The starting design is a 67-residue minibinder that sits against a nuclear transport factor 2 family protein from Bacteroidota. Every structure and binding outcome described here is computed, not measured.

Target: MKKLLKVLVCLISFISSSQEAEHFKTSDFNVAIFPAEYEDLLPPNRFTPSHEQVITAEKVLKTKLEKLNYLLTNQSSSPVIHKNLNKYLRQYFGYINEKGQHILLINCFWKNADQSDKKYWLNGRISVLDGGSFYWNVKYNLDTGELFDLEVNGYA

Starting design: MEFAEGSEVLFDDDKFIIAARETKGGILAILYQKLDDFDTNVGAKTFPSFEEGLRELLELAAEIARQ

A model of the two together, with the target as the first chain:
Amino acid sequence: MKKLLKVLVCLISFISSSQEAEHFKTSDFNVAIFPAEYEDLLPPNRFTPSHEQVITAEKVLKTKLEKLNYLLTNQSSSPVIHKNLNKYLRQYFGYINEKGQHILLINCFWKNADQSDKKYWLNGRISVLDGGSFYWNVKYNLDTGELFDLEVNGYA
Amino acid sequence: MEFAEGSEVLFDDDKFIIAARETKGGILAILYQKLDDFDTNVGAKTFPSFEEGLRELLELAAEIARQ
């Protein structure tokens, strides 16, 4: 019993450690790139986003997010997301959709002490039910160049 | 918390969520920890069954809670 439980705890810890995101920071962005092996309840058929894919998506965010965000949903009492991109950390997850297209899911959250701790945001997807525009996500289709499925959190 | 299609919530209290989905390799089960303003994935593994996944992830949750 103790030997088996000890081995199981080690295996769980090892799997969690091997799934840690790569911290990719430049003067333009501060992101976590989650590997294909990162296990979560995300769409199946995963891939690890490359640095070049992230750089491309970040340029598209800078240039195209405003148009997608034209309704300013849930942004009357909290930041306008396209005007404050530099204040968000971002988690990147790659998956291949049913059409065979490569999709980046970009999960974005406001810098603060709790979720910006590397032991959290580099090791697991951050999820918040409310909190307004301090928490949002968007998808980028690497094959079409389209930003889509912008979701900005609501308030309780 | 939003989960991909086919996911089931197995456990949900004030500190933790356990959710799972069938995959080709077995039952993928995830332990999420509820923190002050966010939840986050703190452990994942594929198990032979939902029951075994729930049992083992509840043990992990208990270990985390002792810290």
């Amino acid at each position: 019993m103790k030997k088996l439980l000890k081995v199981l705890v080690c295996l769980i810890s090892f799997i969690s450690s091997s799934q840690e995101a790569e911290h990719f920071k430049t003067s333009d962005f501060n992101v976590a790139i989650f590997p294909a092996e990162y296990e979560d309840l995300l769409p199946p058929n995963r891939f690890t986003p490359s640095h070049e894919q992230v750089i491309t998506a970040e340029k598209v965010l800078k240039t195209k997010l405003e148009k997608l965000n034209y309704l300013l949903t849930n942004q009357s009492s909290s930041p306008v997301i396209h005007k404050n991109l530099n204040k968000y950390l971002r988690q990147y997850f790659g998956y291949i959709n049913e059409k065979g297209q490569h999709i980046l899911l970009i999960n974005c959250f406001w810098k603060n002490a709790d979720q910006s701790d590397k032991k959290y945001w580099l090791n697991g997807r951050i999820s918040v039910l409310d909190g307004g525009s301090f928490y949002w996500n968007v998808k980028y289709n690497l094959d079409t160049g389209e930003l889509f499925d912008l979701e900005v959190n609501g308030y309780a | 918390m939003e989960f991909a299609e086919g996911s089931e919530v197995l456990f949900d209290d004030d500190k933790f969520i356990i959710a799972a989905r069938e995959t080709k390799g077995g039952i993928l089960a995830i332990l999420y920890q509820k923190l002050d303003d966010f939840d986050t994935n703190v452990g994942a593994k594929t198990f032979p069954s939902f029951e075994e996944g729930l049992r083992e992830l509840l043990e992990l949750a208990a270990e985390i809670a002792r810290q």

The binder's fourth strand pairs with target S127 through backbone hydrogen bonding, while its opening loop and third strand meet the target loop around D40 and L41. Each candidate is made from and compared with the best design so far, and substitutions carry forward only where stated.

## Candidate 1

In the second strand, binder A20 grazes target L41, and R21 hydrogen-bonds to target L42's backbone. Would A20T/R21P be a step backward?

Yes, predicted binding worsens sharply. No reliable pose emerges. Proline may disrupt the strand, though threonine could share the blame.

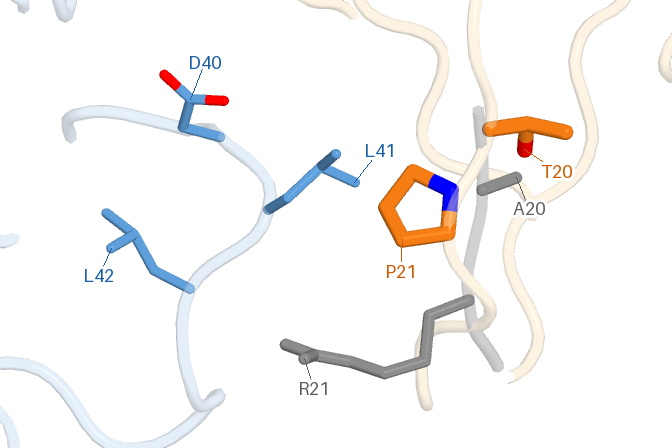
R21P and A20T near target D40, L41 and L42, with old side chains gray, new ones orange and target residues blue. These views use one predicted model apiece and draw its polar contacts as dashes; the text counts only contacts that most of the models share.

## Candidate 2

Binder loop residue D37 lies near target D114, another negative charge. Does D37N lose or gain affinity?

It gains predicted affinity and carries forward. N37 hydrogen-bonds to target D114, so the neutral amide probably replaces repulsion with attraction.

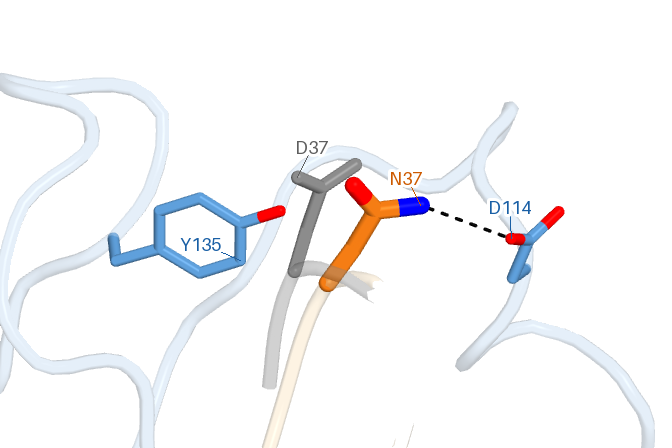
D37N beside target D114 and Y135.

## Candidate 3

Binder M1 rests against target S127, and N37 hydrogen-bonds to target D114. Does M1Y/N37M tend to improve or spoil binding?

It is predicted to spoil it badly. Y1 still meets target S127, but M37 only brushes target Q115, V128 and Y135. Losing the amide's hydrogen bond may contribute.

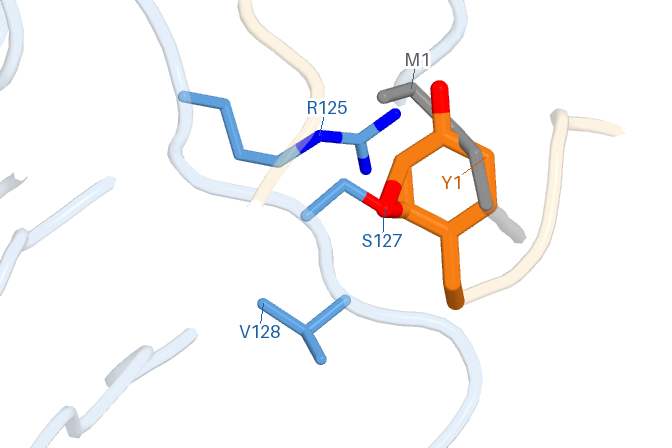
M1Y beside target R125, S127 and V128.

## Candidate 4

Binder Y32, in the third strand, hydrogen-bonds to target D40, while helix residue L60 touches target L11 and F14. Does Y32W/L60R make a weaker binder?

No, modelled binding is essentially unchanged. W32 lies against target R125 and S127, and R60 has no stable partner. The new packing may offset the lost contacts.

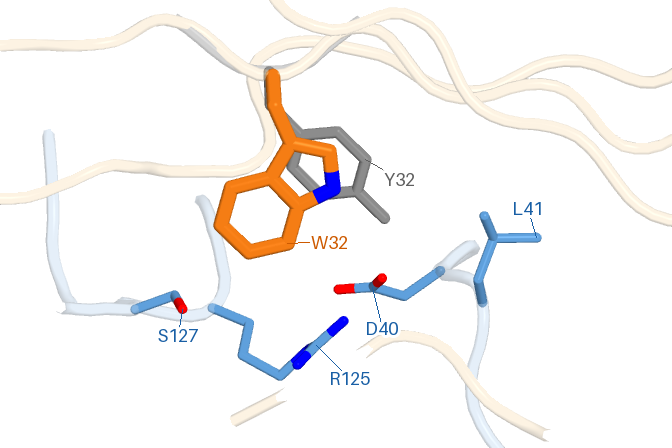
Y32W among target D40, L41, R125 and S127.

## Candidate 5

In the binder's loops, G25 has no lasting target contact and D36 sits near target D114. Is G25K/D36G expected to enhance or reduce affinity?

It is expected to enhance it greatly, and both substitutions are kept. Neither new residue holds a target contact. Relief of repulsion from target D114 is plausible, although lysine's contribution cannot be separated.

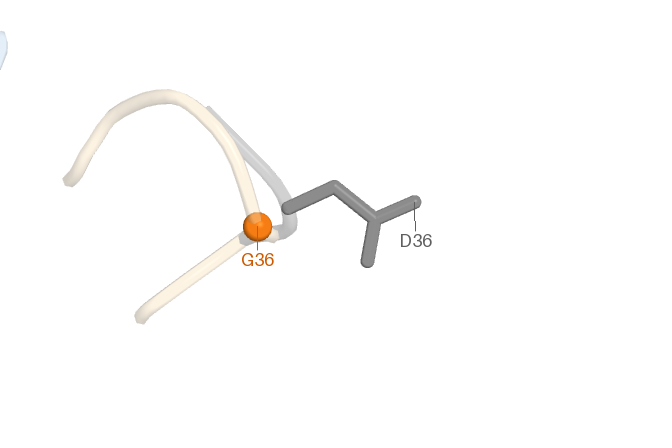
D36G, with no target residue near enough to draw.

## Candidate 6

Binder F3, in the opening loop, touches target L41, and third-strand I30 touches target D40 and L41. Does the binder bind better with F3R/I30W?

No, it is predicted to bind far worse. No dependable pose remains to inspect, but added charge and bulk may both suit target L41 poorly.

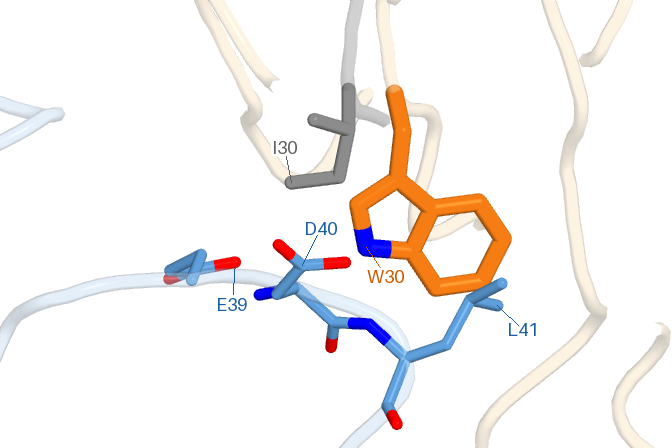
I30W near target E39, D40 and L41.

## Candidate 7

Binder K45, in the fourth strand, leans on target F14, and helix residue E63 skims target L11. Would K45V/E63W set this binder back?

Yes, computed binding falls steeply. W63 nestles against target V7 and L11, but V45 loses target F14. Valine may lack the reach of lysine's long hydrocarbon stem, though neither substitution is tested alone.

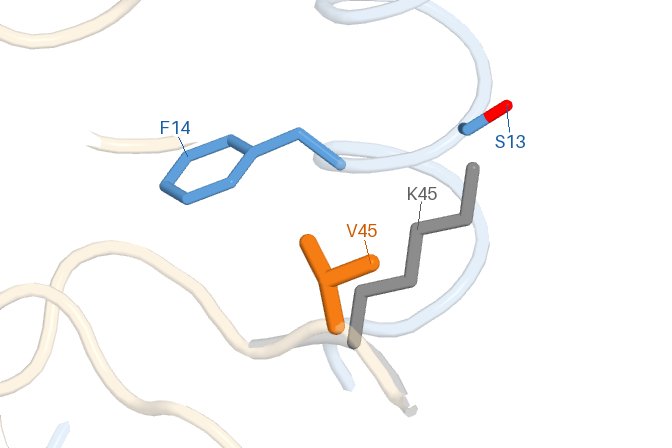
K45V near target S13 and F14.

## Candidate 8

Binder A20 makes only glancing contact with target L41. Is affinity lost or gained with A20E?

The prediction is a large loss. E20 finds no steady partner, and binder A4 loses its packing against target P43. A charged group probably fits poorly beside this nonpolar patch.

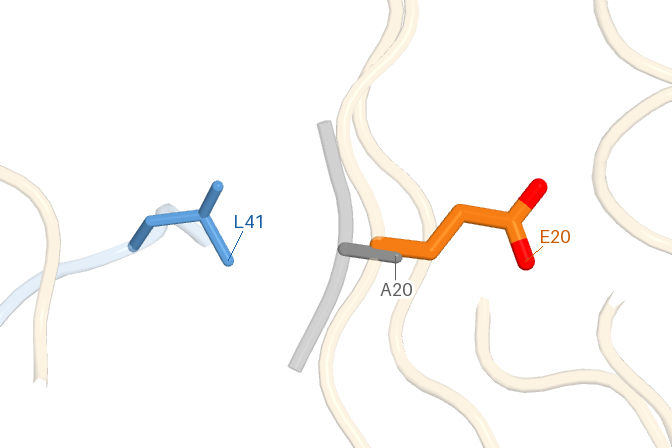
A20E near target L41.

## Candidate 9

Binder A19 grazes target L41, while fourth-strand N41 hydrogen-bonds to target Y38, D40 and the E39 backbone. Is A19S/N41H likely to improve or spoil binding?

It spoils predicted binding severely, leaving the pose uncertain. Histidine may be unable to reproduce asparagine's hydrogen bonds, though serine could also matter.

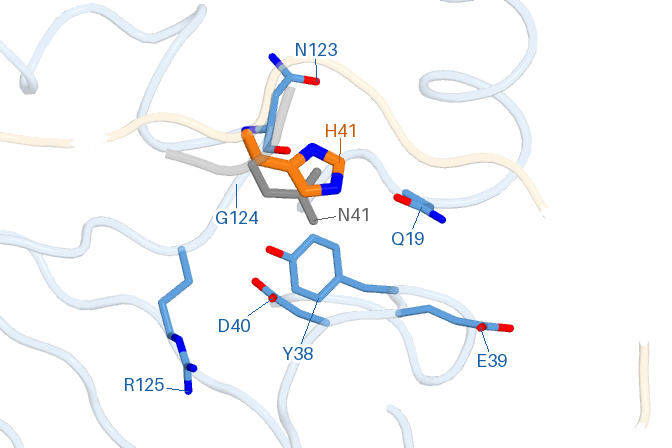
N41H with target residues including Y38, E39 and D40.

## Candidate 10

Binder A20 brushes target L41, and fourth-strand F38 lies among target D114, Q115, Y120, I126 and V128. Does A20G/F38L weaken the binder?

Yes, it is modelled as much weaker. G20 still brushes target L41, but L38 retains only target I126 and V128, and binder T40 loses its hydrogen bonds to the target backbone. Leucine may underfill the site, and glycine may loosen its strand.

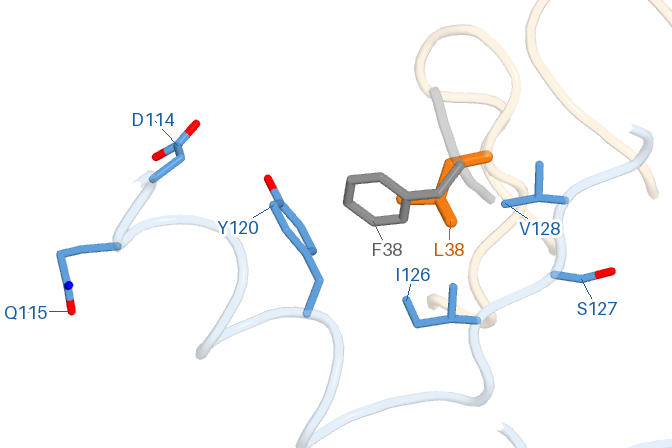
F38L among target D114, Q115, Y120 and I126 to V128.

## Candidate 11

Binder E2 hydrogen-bonds through its backbone to target R125 and sits near the like-charged target E151. Should E2Q enhance or reduce affinity?

It is expected to reduce it greatly. Q2 keeps the backbone bond and adds a hydrogen bond to target E151, while binder M1 loses contact with target R125. These contacts do not explain so large a drop.

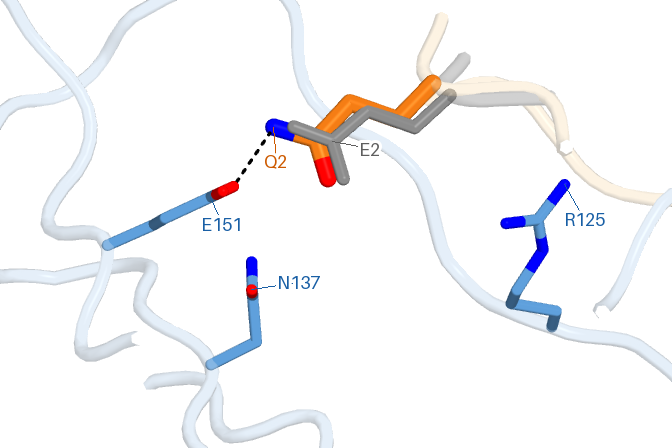
E2Q beside target R125, N137 and E151.

## Candidate 12

Binder I30 touches target D40 and L41, and binder D39 pairs backbones with target S127. Is binding better with I30V/D39E?

Yes, predicted binding is better, and both substitutions carry forward. V30 keeps the same partners, while binder E39 retains the pairing and adds packing against target S127 and L129. Glutamate's extra reach may help, as may valine's compactness.

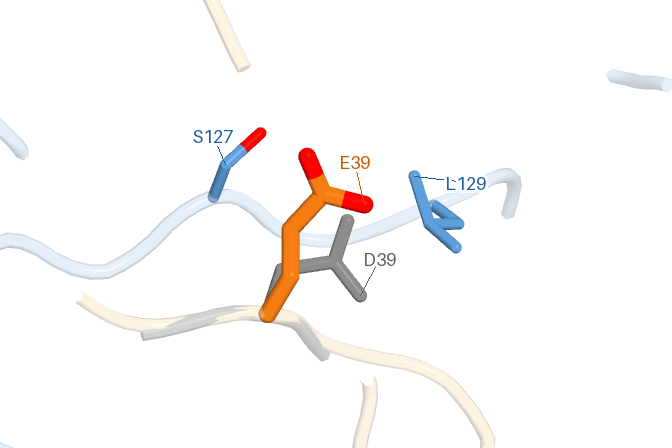
D39E beside target S127 and L129.

## Candidate 13

Binder V30 rests on target D40 and L41, and terminal Q67 skims target L11. Would V30L/Q67A be a step backward?

Yes, modelled binding worsens greatly. L30 keeps its partners and A67 has none, but the pose shifts. Despite new hydrogen bonds elsewhere, binder E2 and A4 lose their backbone bonds to the target. Leucine may fit less well than the beta-branched valine and isoleucine.

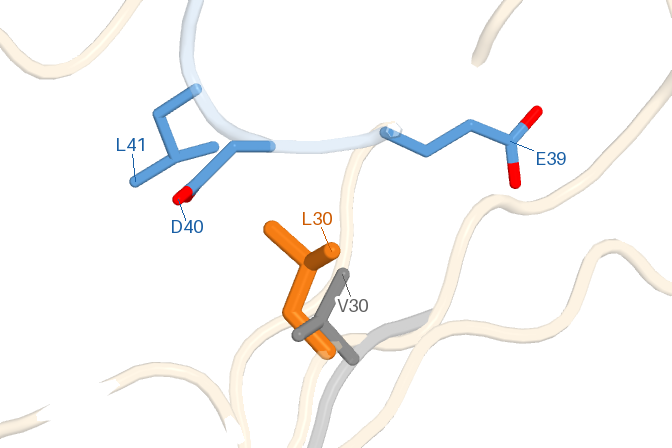
V30L near target E39, D40 and L41, with the old binder overlaid on the new pose.

## Candidate 14

In the fourth strand, binder E39 contacts target S127 and L129, and A44 touches the target's own E39. Does E39D/A44H lose or gain affinity?

It loses heavily in predicted affinity. Binder D39 stops packing against target S127 but keeps the backbone pairing, while H44 adds a backbone bond to target F14. With further hydrogen bonds appearing elsewhere, the contacts leave this loss unexplained.

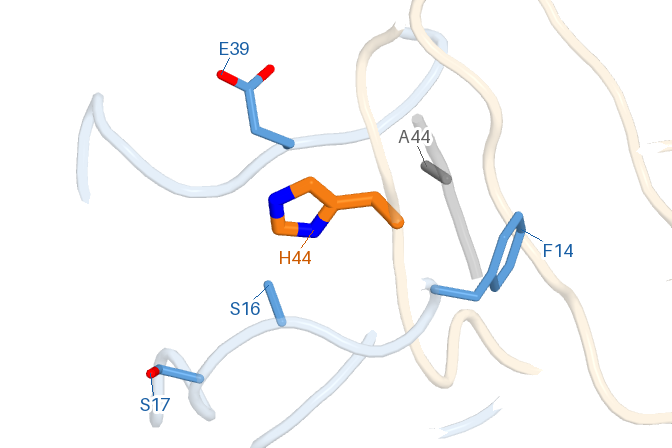
A44H near target F14, S16, S17 and E39.

## Candidate 15

Binder F38 bridges the target's helical D114, Q115 and Y120 and its strand residues I126 and V128. Does F38S tend to improve or spoil binding?

It is predicted to spoil it greatly. S38 touches and hydrogen-bonds to target Q115 alone, and binder T40 loses its bonds to the backbone of target G124 and R125. The ring probably both fills this site and positions the strand.

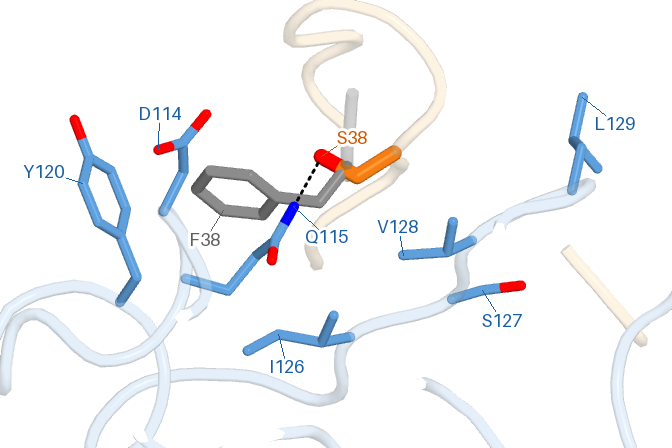
F38S among target D114, Q115, Y120 and I126 to L129.

## Candidate 16

Binder M1 lies against target R125 and S127, while F38 spans that same helix-and-strand site. Does M1R/F38Y make a weaker binder?

Yes, weaker in prediction. R1 only grazes target S127 and L129, and binder Y38 keeps just target I126 and V128. The added hydroxyl may displace the ring, though losing methionine's packing could also contribute.

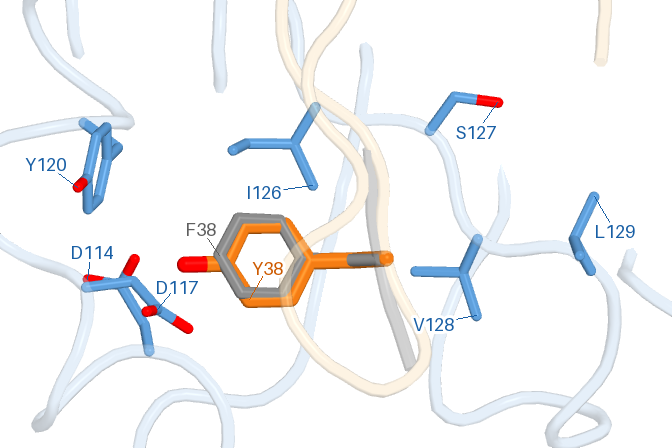
F38Y among target D114, D117, Y120 and I126 to L129.

## Candidate 17

Binder E2 still bonds through its backbone to target R125, close to target E151. Is E2H expected to enhance or reduce affinity?

It is expected to do neither. H2 preserves the backbone bond. Since histidine is tolerated, losing the negative charge seems insufficient to explain the glutamine result.

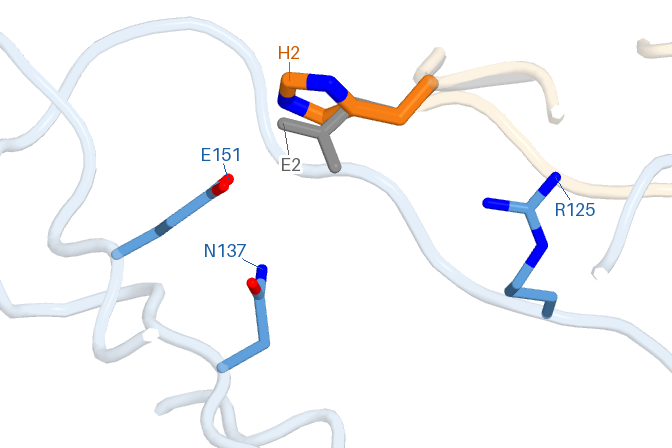
E2H beside target R125, N137 and E151.

## The best design and what the target favors

The best design overall is candidate 12, which carries G25K/I30V/D36G/D37N/D39E and is predicted to bind far better than the start.

Final design: MEFAEGSEVLFDDDKFIIAARETKKGILAVLYQKLGNFETNVGAKTFPSFEEGLRELLELAAEIARQ

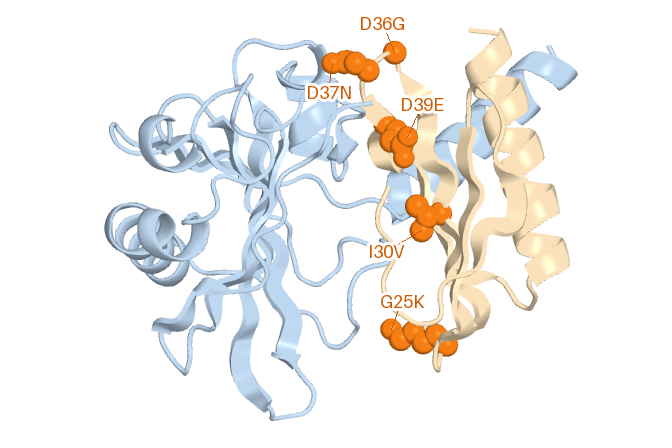
The final complex, with the target pale blue, the binder pale orange and side chains that differ from the start as orange spheres.

The predictions favor a binder that pairs with the target strand at S127, with phenylalanine at binder position 38, T40 hydrogen-bonding to the target backbone, and glutamate at 39 reaching target L129. Near target D114, they favor neutral binder residues such as G36 and N37 over aspartates.

Against the target loop around D40 and L41, they favor keeping the binder's nonpolar F3, small A20, compact V30 and hydrogen-bonding R21 and N41, along with A4's backbone bond. Binder K45 supplies a long side chain against target F14.

Single substitutions argue against serine at binder position 38, glutamate at 20 and glutamine at 2. Paired substitutions warn, less conclusively, against leucine or tyrosine at 38, leucine or tryptophan at 30, proline at 21 and histidine at 41 or 44.